# Editing a minibinder against a DUF192 domain-containing protein

The target is a DUF192 domain-containing protein from Chloroflexota.

Target sequence: MASISWIRVGRAQKPFEPPLSLRVCRTFWSRGRGFLFSPPPPPDQGLLFWYSRPSRWDTAIHMLGVSFSLAVIWLDEKRRVVDRKLARPWQVALVPQKAAQYIIECHPTRLDDFHEGEIIDFIGA

Starting binder: DDDDDDDDDADDDDDAEDDRKALYSIIFKIAFHILFMLLFLVLELVEAAEESGDEEEAEELKELAELIIQFMIILIKVYEKYYYLLRNND

The predicted pose of the binder on its target:
């Protein structure tokens, strides 16, 4: 039975206020499911897509089958924000500016918590 | 957490190739999502057939769900091979 892994995110070893907790998705299956058949996330929850290597092309996403907007933040291998976009429902393609290894998908109101160049901390639970 | 100021991936040909790779990646991911949606629908139909007592229809739908799962597994394997080939070219 697979366990669900959650982390909180923040800056300088301090969680964001309000808090943002992310469910970690490490497999093609879990990342492929994403928010499919899920309600819109509340502002304190989201998904973290965790890849094994940085890539620009492998971290491109789509919103087909998703009927609500999401804040999407791409982080490189050092957890630095390299791109941030508002993904609209049914959008066919969003490609990050630079190679990324992590993708945060969360409530649109959290988009402004992330600024390009910032290092994001993963704070375990 | 020092980033190098030099960014060696500024070649225009590299950007165009990455965009093409991103397109293929997105196509595979869309195909996988479509199969996920079909699987979910078929499983809902299995549940409905079981509640109505139509055992033959339920079994046929379970067989369809299994085929969809097999296609999803094949798609993942194809994508992993494609990813492996692209990684070795980079």

Every structure and outcome here is a computed prediction, with no experiment behind it.

## Step 1: F32->V/R87->K

The binder edits F32->V/R87->K are predicted to be damaging. F32, in the first helix, rests against the target's F28, W29 and G32, while R87, in the second, lies beside the target's like-charged R53. The variant cannot be placed reliably. Lysine keeps the charge, so losing the aromatic ring is the likelier cause, though neither edit is tested alone.

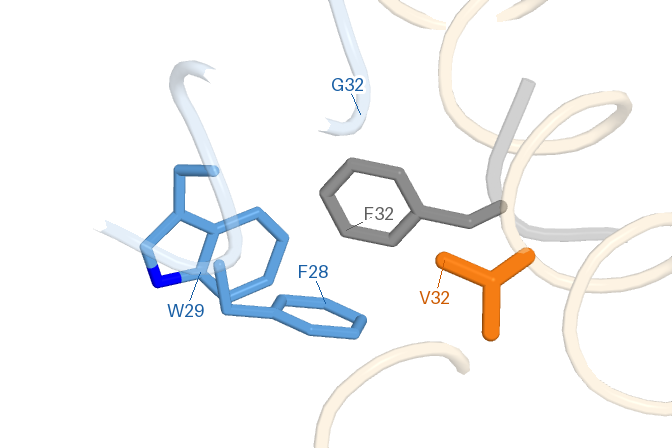
F32->V beside target F28, W29 and G32, with the old side chain in gray, the new one in orange and target residues in blue. Each close-up shows one of several predicted models, with close polar atoms joined by dashes; some don't hold up in repeat predictions, and the text doesn't count them.

## Step 2: Y83->N/L86->S

With Y83->N/L86->S, computed binding goes down. Both original side chains reach from the second helix to the target's W57, and Y83 also meets target D58. Small polar replacements offer little surface to cover a tryptophan, which may be why no clear binding mode emerges.

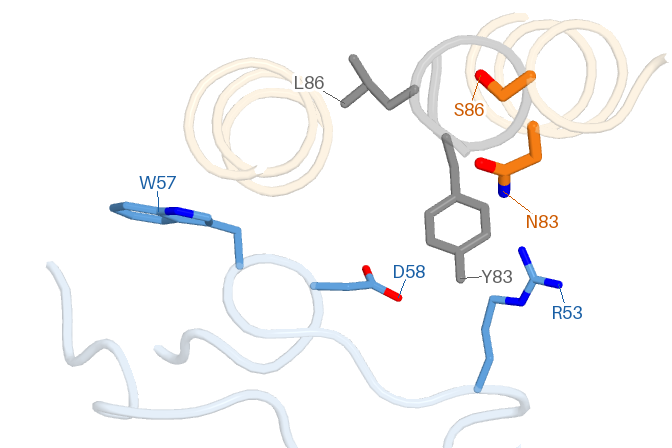
Y83->N/L86->S near target R53, W57 and D58.

## Step 3: I30->L/F40->V/I73->D/Y79->A

The I30->L/F40->V/I73->D/Y79->A variant is predicted to bind more weakly. In the running best, I30 contacts target H62 and L64, F40 meets target F37, and I73 grazes target W29. Y79 leans on target F28 and hydrogen-bonds to target D58. Two rings and a hydroxyl disappear together, and the resulting pose is too uncertain to assign blame.

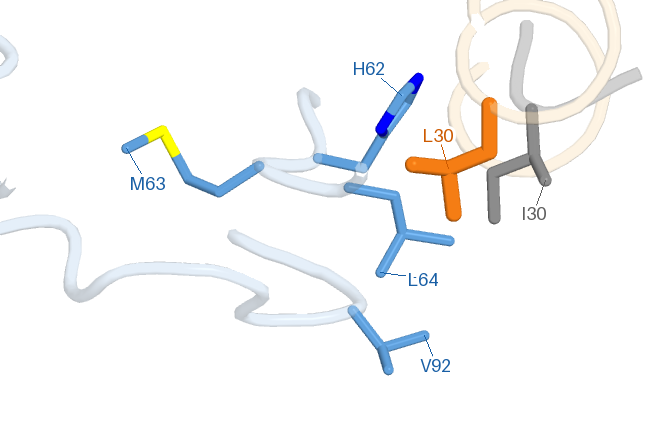
I30->L, overlaid on the earlier design's pose, near target H62, L64 and V92.

## Step 4: F32->H/L86->F

Computed binding drops with F32->H/L86->F, and the docking becomes unreliable. Histidine keeps a ring at position 32 but is more polar than the phenylalanine that sits against target F28 and W29. At position 86, phenylalanine may be too bulky beside target W57. Either could account for the loss.

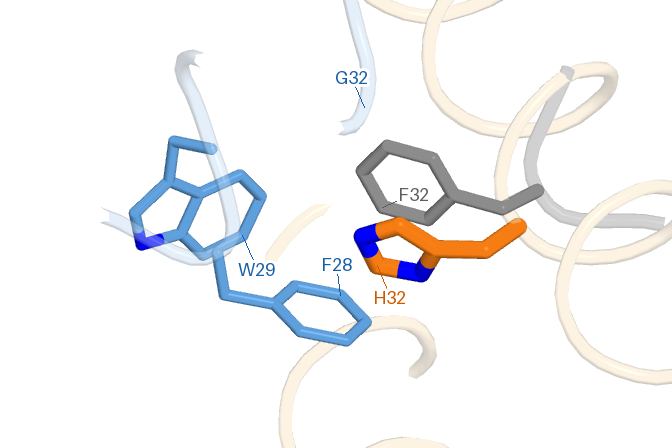
F32->H next to target F28, W29 and G32.

## Step 5: F40->L

On its own, F40->L is predicted to be damaging. The binder's F40 touches F37 in a target loop, and with leucine the complex has no dependable arrangement. Leucine is still hydrophobic, so this spot probably benefits from the size or flat shape of phenylalanine.

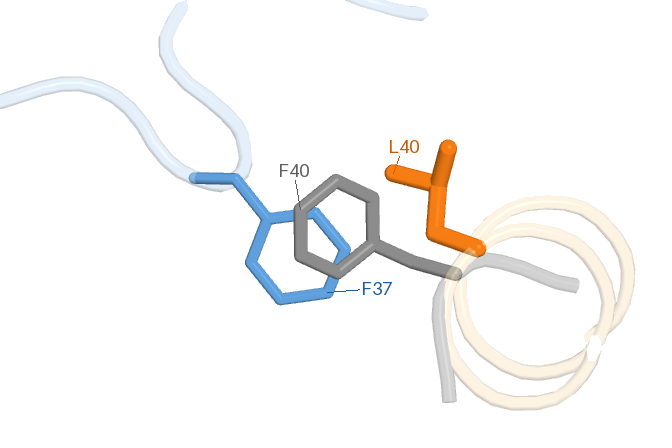
F40->L beside target F37.

## Step 6: D19->P

D19->P lowers computed binding. D19, near the start of the first helix, forms a salt bridge with the target's R56. Proline removes the charge and constrains the backbone, and the binder no longer finds a well-defined position. The missing ion pair is a plausible cause.

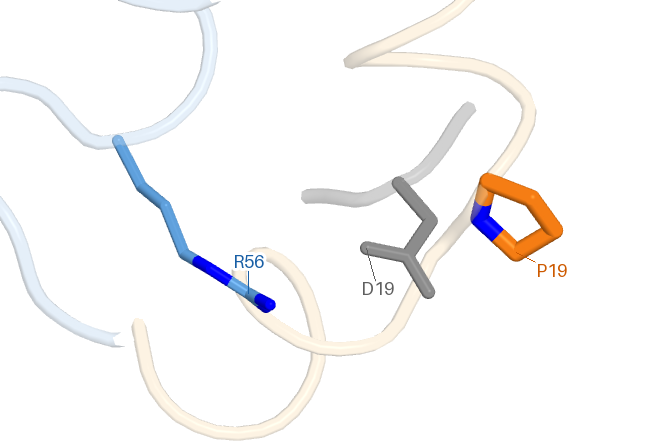
D19->P near target R56.

## Step 7: D19->N/I26->V/K29->A/I30->V

Weaker binding is predicted for D19->N/I26->V/K29->A/I30->V, with no trustworthy pose. Asparagine cannot form the salt bridge to target R56, and alanine cannot make K29's hydrogen bonds to the backbone of target D58 and A60. The valines shorten side chains that touch target A60 and A93 (from position 26) and H62 and L64 (from 30). These losses cannot be separated.

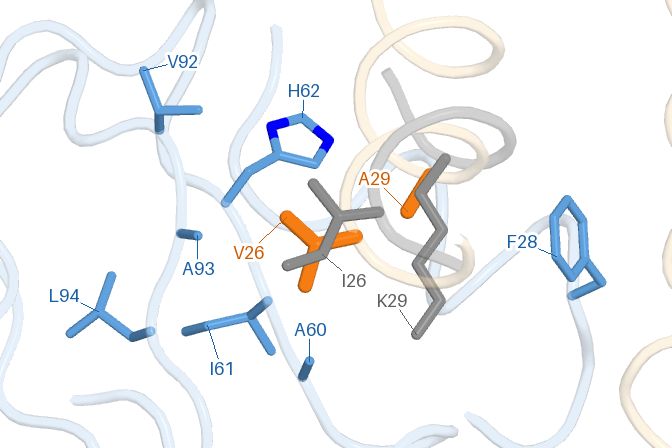
K29->A/I26->V, overlaid on the earlier design's pose, near target A60, I61, H62 and A93.

## Step 8: D3->P/D7->K/D19->N/Y79->H

The set D3->P/D7->K/D19->N/Y79->H is predicted to be damaging and leaves the binder's placement in doubt. D3 and D7 lie in a loop with no lasting target contact, so suspicion falls on the other edits. Position 19 loses its charge opposite target R56, and the shorter histidine may not reach target D58 as Y79 does.

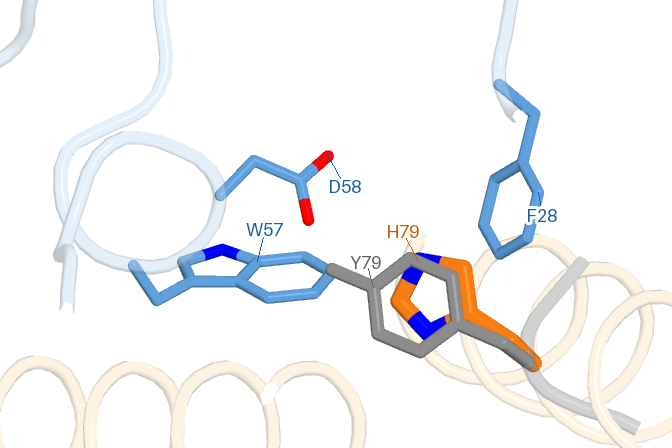
Y79->H among target F28, W57 and D58.

## Step 9: K29->E/F32->Y

For K29->E/F32->Y, computed binding falls and the pose is unresolved. Glutamate cannot donate lysine's hydrogen bonds to the target backbone at D58 and A60, and it brings negative charge toward an acidic residue. Tyrosine adds a hydroxyl where F32 fits against target F28, W29 and G32. The charge reversal looks harsher, but that is an inference.

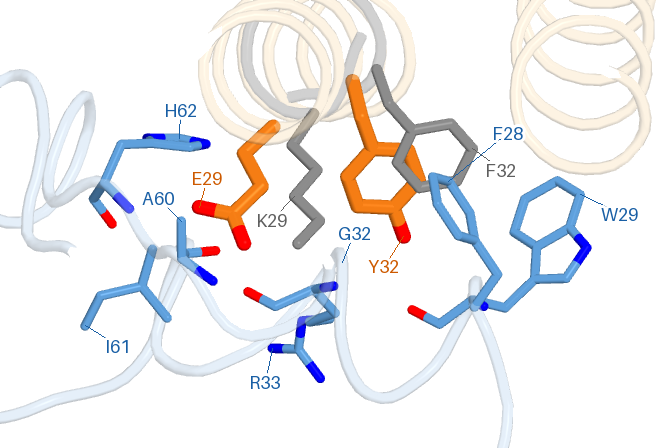
K29->E/F32->Y, overlaid on the earlier design's pose, near target F28, W29, G32, A60 and H62.

## Step 10: D3->E/D7->P/D18->G/F40->W

D3->E/D7->P/D18->G/F40->W is predicted to bind more weakly, without a convincing docked structure. D3 and D7 make no persistent contacts, and D18 only brushes target R56 and W57, though glycine could loosen the helix there. Tryptophan may fit target F37 less well than phenylalanine does. The starting design remains the running best.

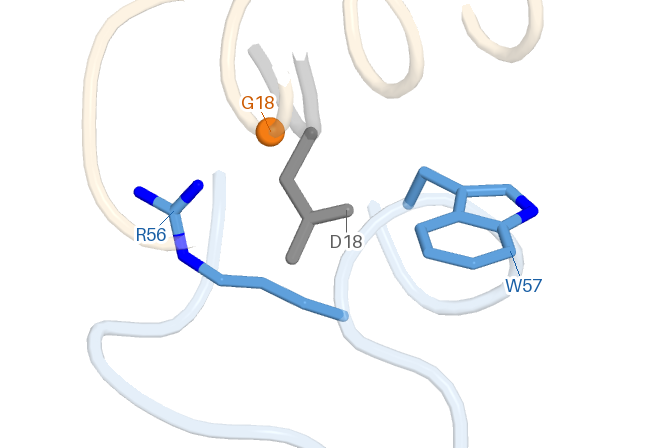
D18->G near target R56 and W57.

## Step 11: H33->G

H33->G is predicted to be advantageous and becomes the running best. The binder's H33, in the first helix, contacts target L36 and H62 and hydrogen-bonds to the backbone of target L64. Glycine keeps only a faint touch on L36. The contacts do not explain the gain, though histidine may have been an awkward fit.

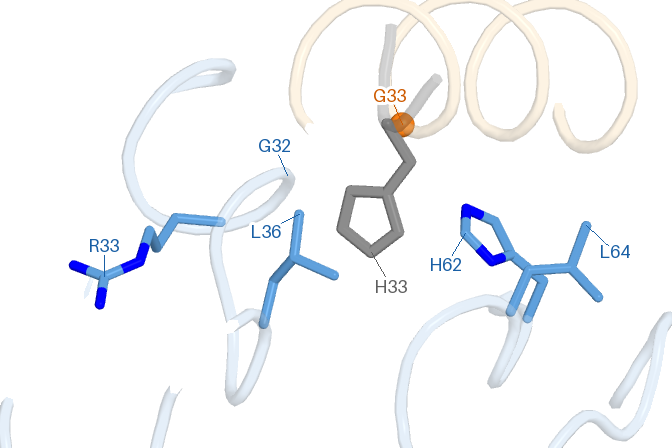
H33->G amid target G32, R33, L36, H62 and L64.

## Step 12: I30->M/G33->R

With I30->M/G33->R, computed binding goes up sharply, and both edits are carried forward. Methionine keeps isoleucine's contacts with target H62 and L64. The binder's new R33 lies along target L36, H62 and L64 and hydrogen-bonds to the backbone of target G32, R33 and L64. Arginine's long reach and branched, donor-rich tip suit such a cluster of backbone carbonyls.

Nearby, binder I34 and M37 pick up target L64 and binder F40 reaches target R33, while binder D18 loses touch with target R56. The arginine is the likelier driver, but the methionine may share the credit.

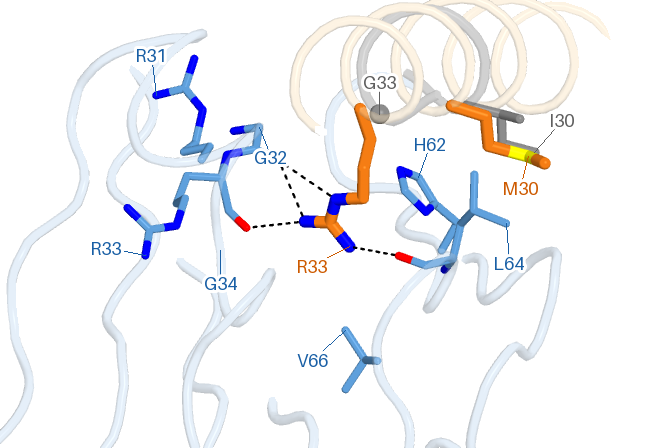
G33->R/I30->M with target G32, R33, H62 and L64.

## Step 13: D19->N/R33->K

D19->N/R33->K is predicted to be severely damaging, and no credible pose remains. Lysine keeps the positive charge, but its single amino group probably cannot span the backbone of target G32, R33 and L64 as arginine does. Asparagine also gives up the salt bridge to target R56. Every variant carrying D19->N has scored below its parent, so the lysine cannot take sole blame.

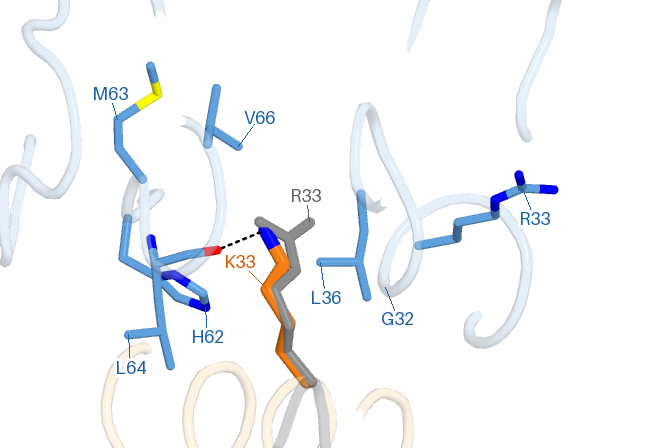
R33->K near target G32, R33, L36, H62 and L64.

## Step 14: M37->L/R87->L

Binding is predicted to weaken with M37->L/R87->L. L37 still meets target L36 and F37 but misses target L64, and binder F40 loses contact with target R33. L87 stays against target R53 without the like-charge pairing, yet the variant gains nothing overall. Methionine's longer, flexible chain may be what position 37 needs.

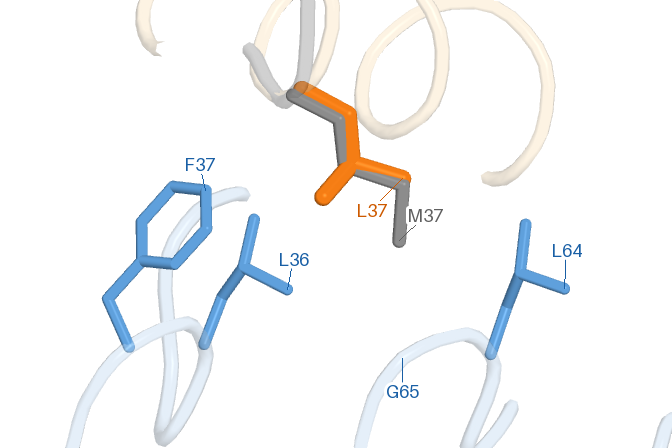
M37->L beside target L36, F37 and L64.

## Step 15: K21->R

K21->R is predicted to be tolerated, with computed binding about the same. Both side chains extend from the first helix to lie against target W57, so either long, positive residue seems to serve. The running best keeps K21.

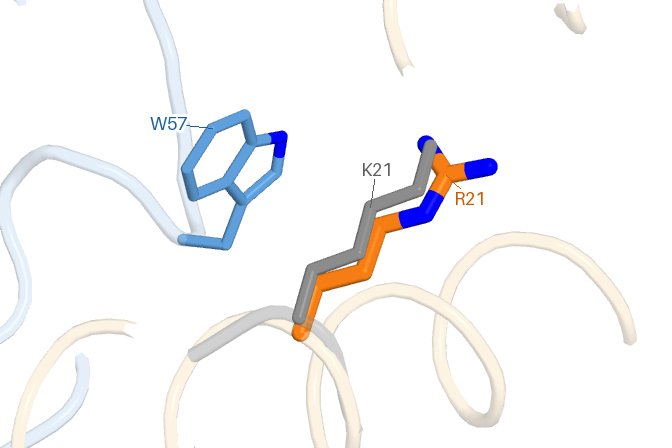
K21->R against target W57.

## Step 16: D6->P/I26->L/E55->T/I76->E

The D6->P/I26->L/E55->T/I76->E variant is predicted to bind more tightly, and all four edits are kept. L26 retains the contacts with target A60 and A93 and adds I61 and H62, while binder M30 now reaches target V92. In the second helix, E76 still touches target F28 but trades nonpolar contact with target W29 for a hydrogen bond, probably to its ring NH.

Positions 6 and 55 have no sustained target contact before or after. That points to L26 and E76 as the likely contributors, although neither is isolated.

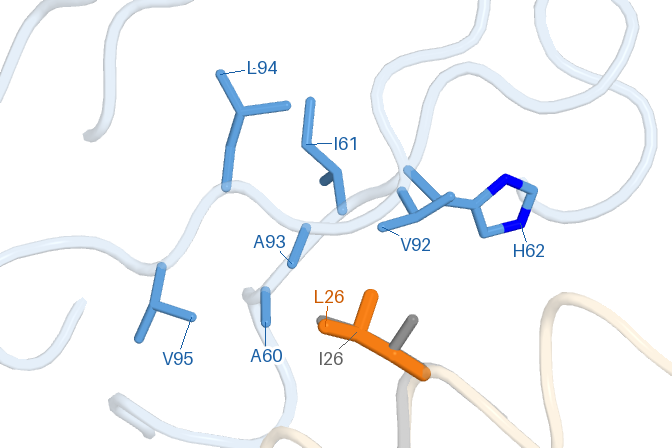
I26->L among target A60, I61, H62, V92 and A93.

## What the predictions favor

The best design overall comes from step 16. It has a confidently modelled interface and is predicted to bind far more tightly than the start.

Final binder: DDDDDPDDDADDDDDAEDDRKALYSLIFKMAFRILFMLLFLVLELVEAAEESGDTEEAEELKELAELIIQFMIILEKVYEKYYYLLRNND

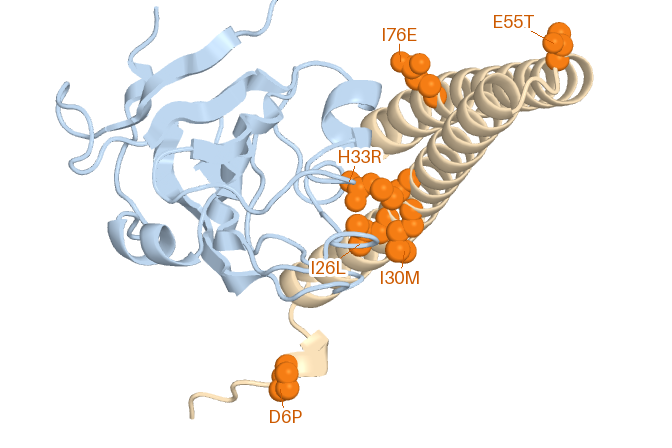
The final complex, with the target in pale blue, the binder in pale orange and side chains that differ from the start as orange spheres.

At the center of the interface, the predictions favor arginine at binder position 33, hydrogen-bonded to the target backbone at G32, R33 and L64. Around it they favor flexible hydrophobic side chains: leucine at 26 and methionine at 30 and 37, covering the target's loops around L36, H62 and L64.

The target's aromatic residues appear to want large partners. Binder F40 meets target F37, binder F32 and Y79 meet target F28, and binder Y83 and L86 cover target W57, with either lysine or arginine at position 21. Only the preference at 40 rests on a single edit, while those at 32, 79, 83 and 86 come from combinations.

The favored polar partners are aspartate at 19 for target R56, lysine at 29 for the target backbone at D58 and A60, and possibly glutamate at 76 for target W29.

The predictions argue against histidine at 33, proline at 19, leucine at 40 and, less certainly, removing the positive charge at 29 or shrinking the other aromatic side chains. Even swaps that look conservative, such as lysine at 33, asparagine at 19 or leucine at 37, appear only in variants with weaker computed binding.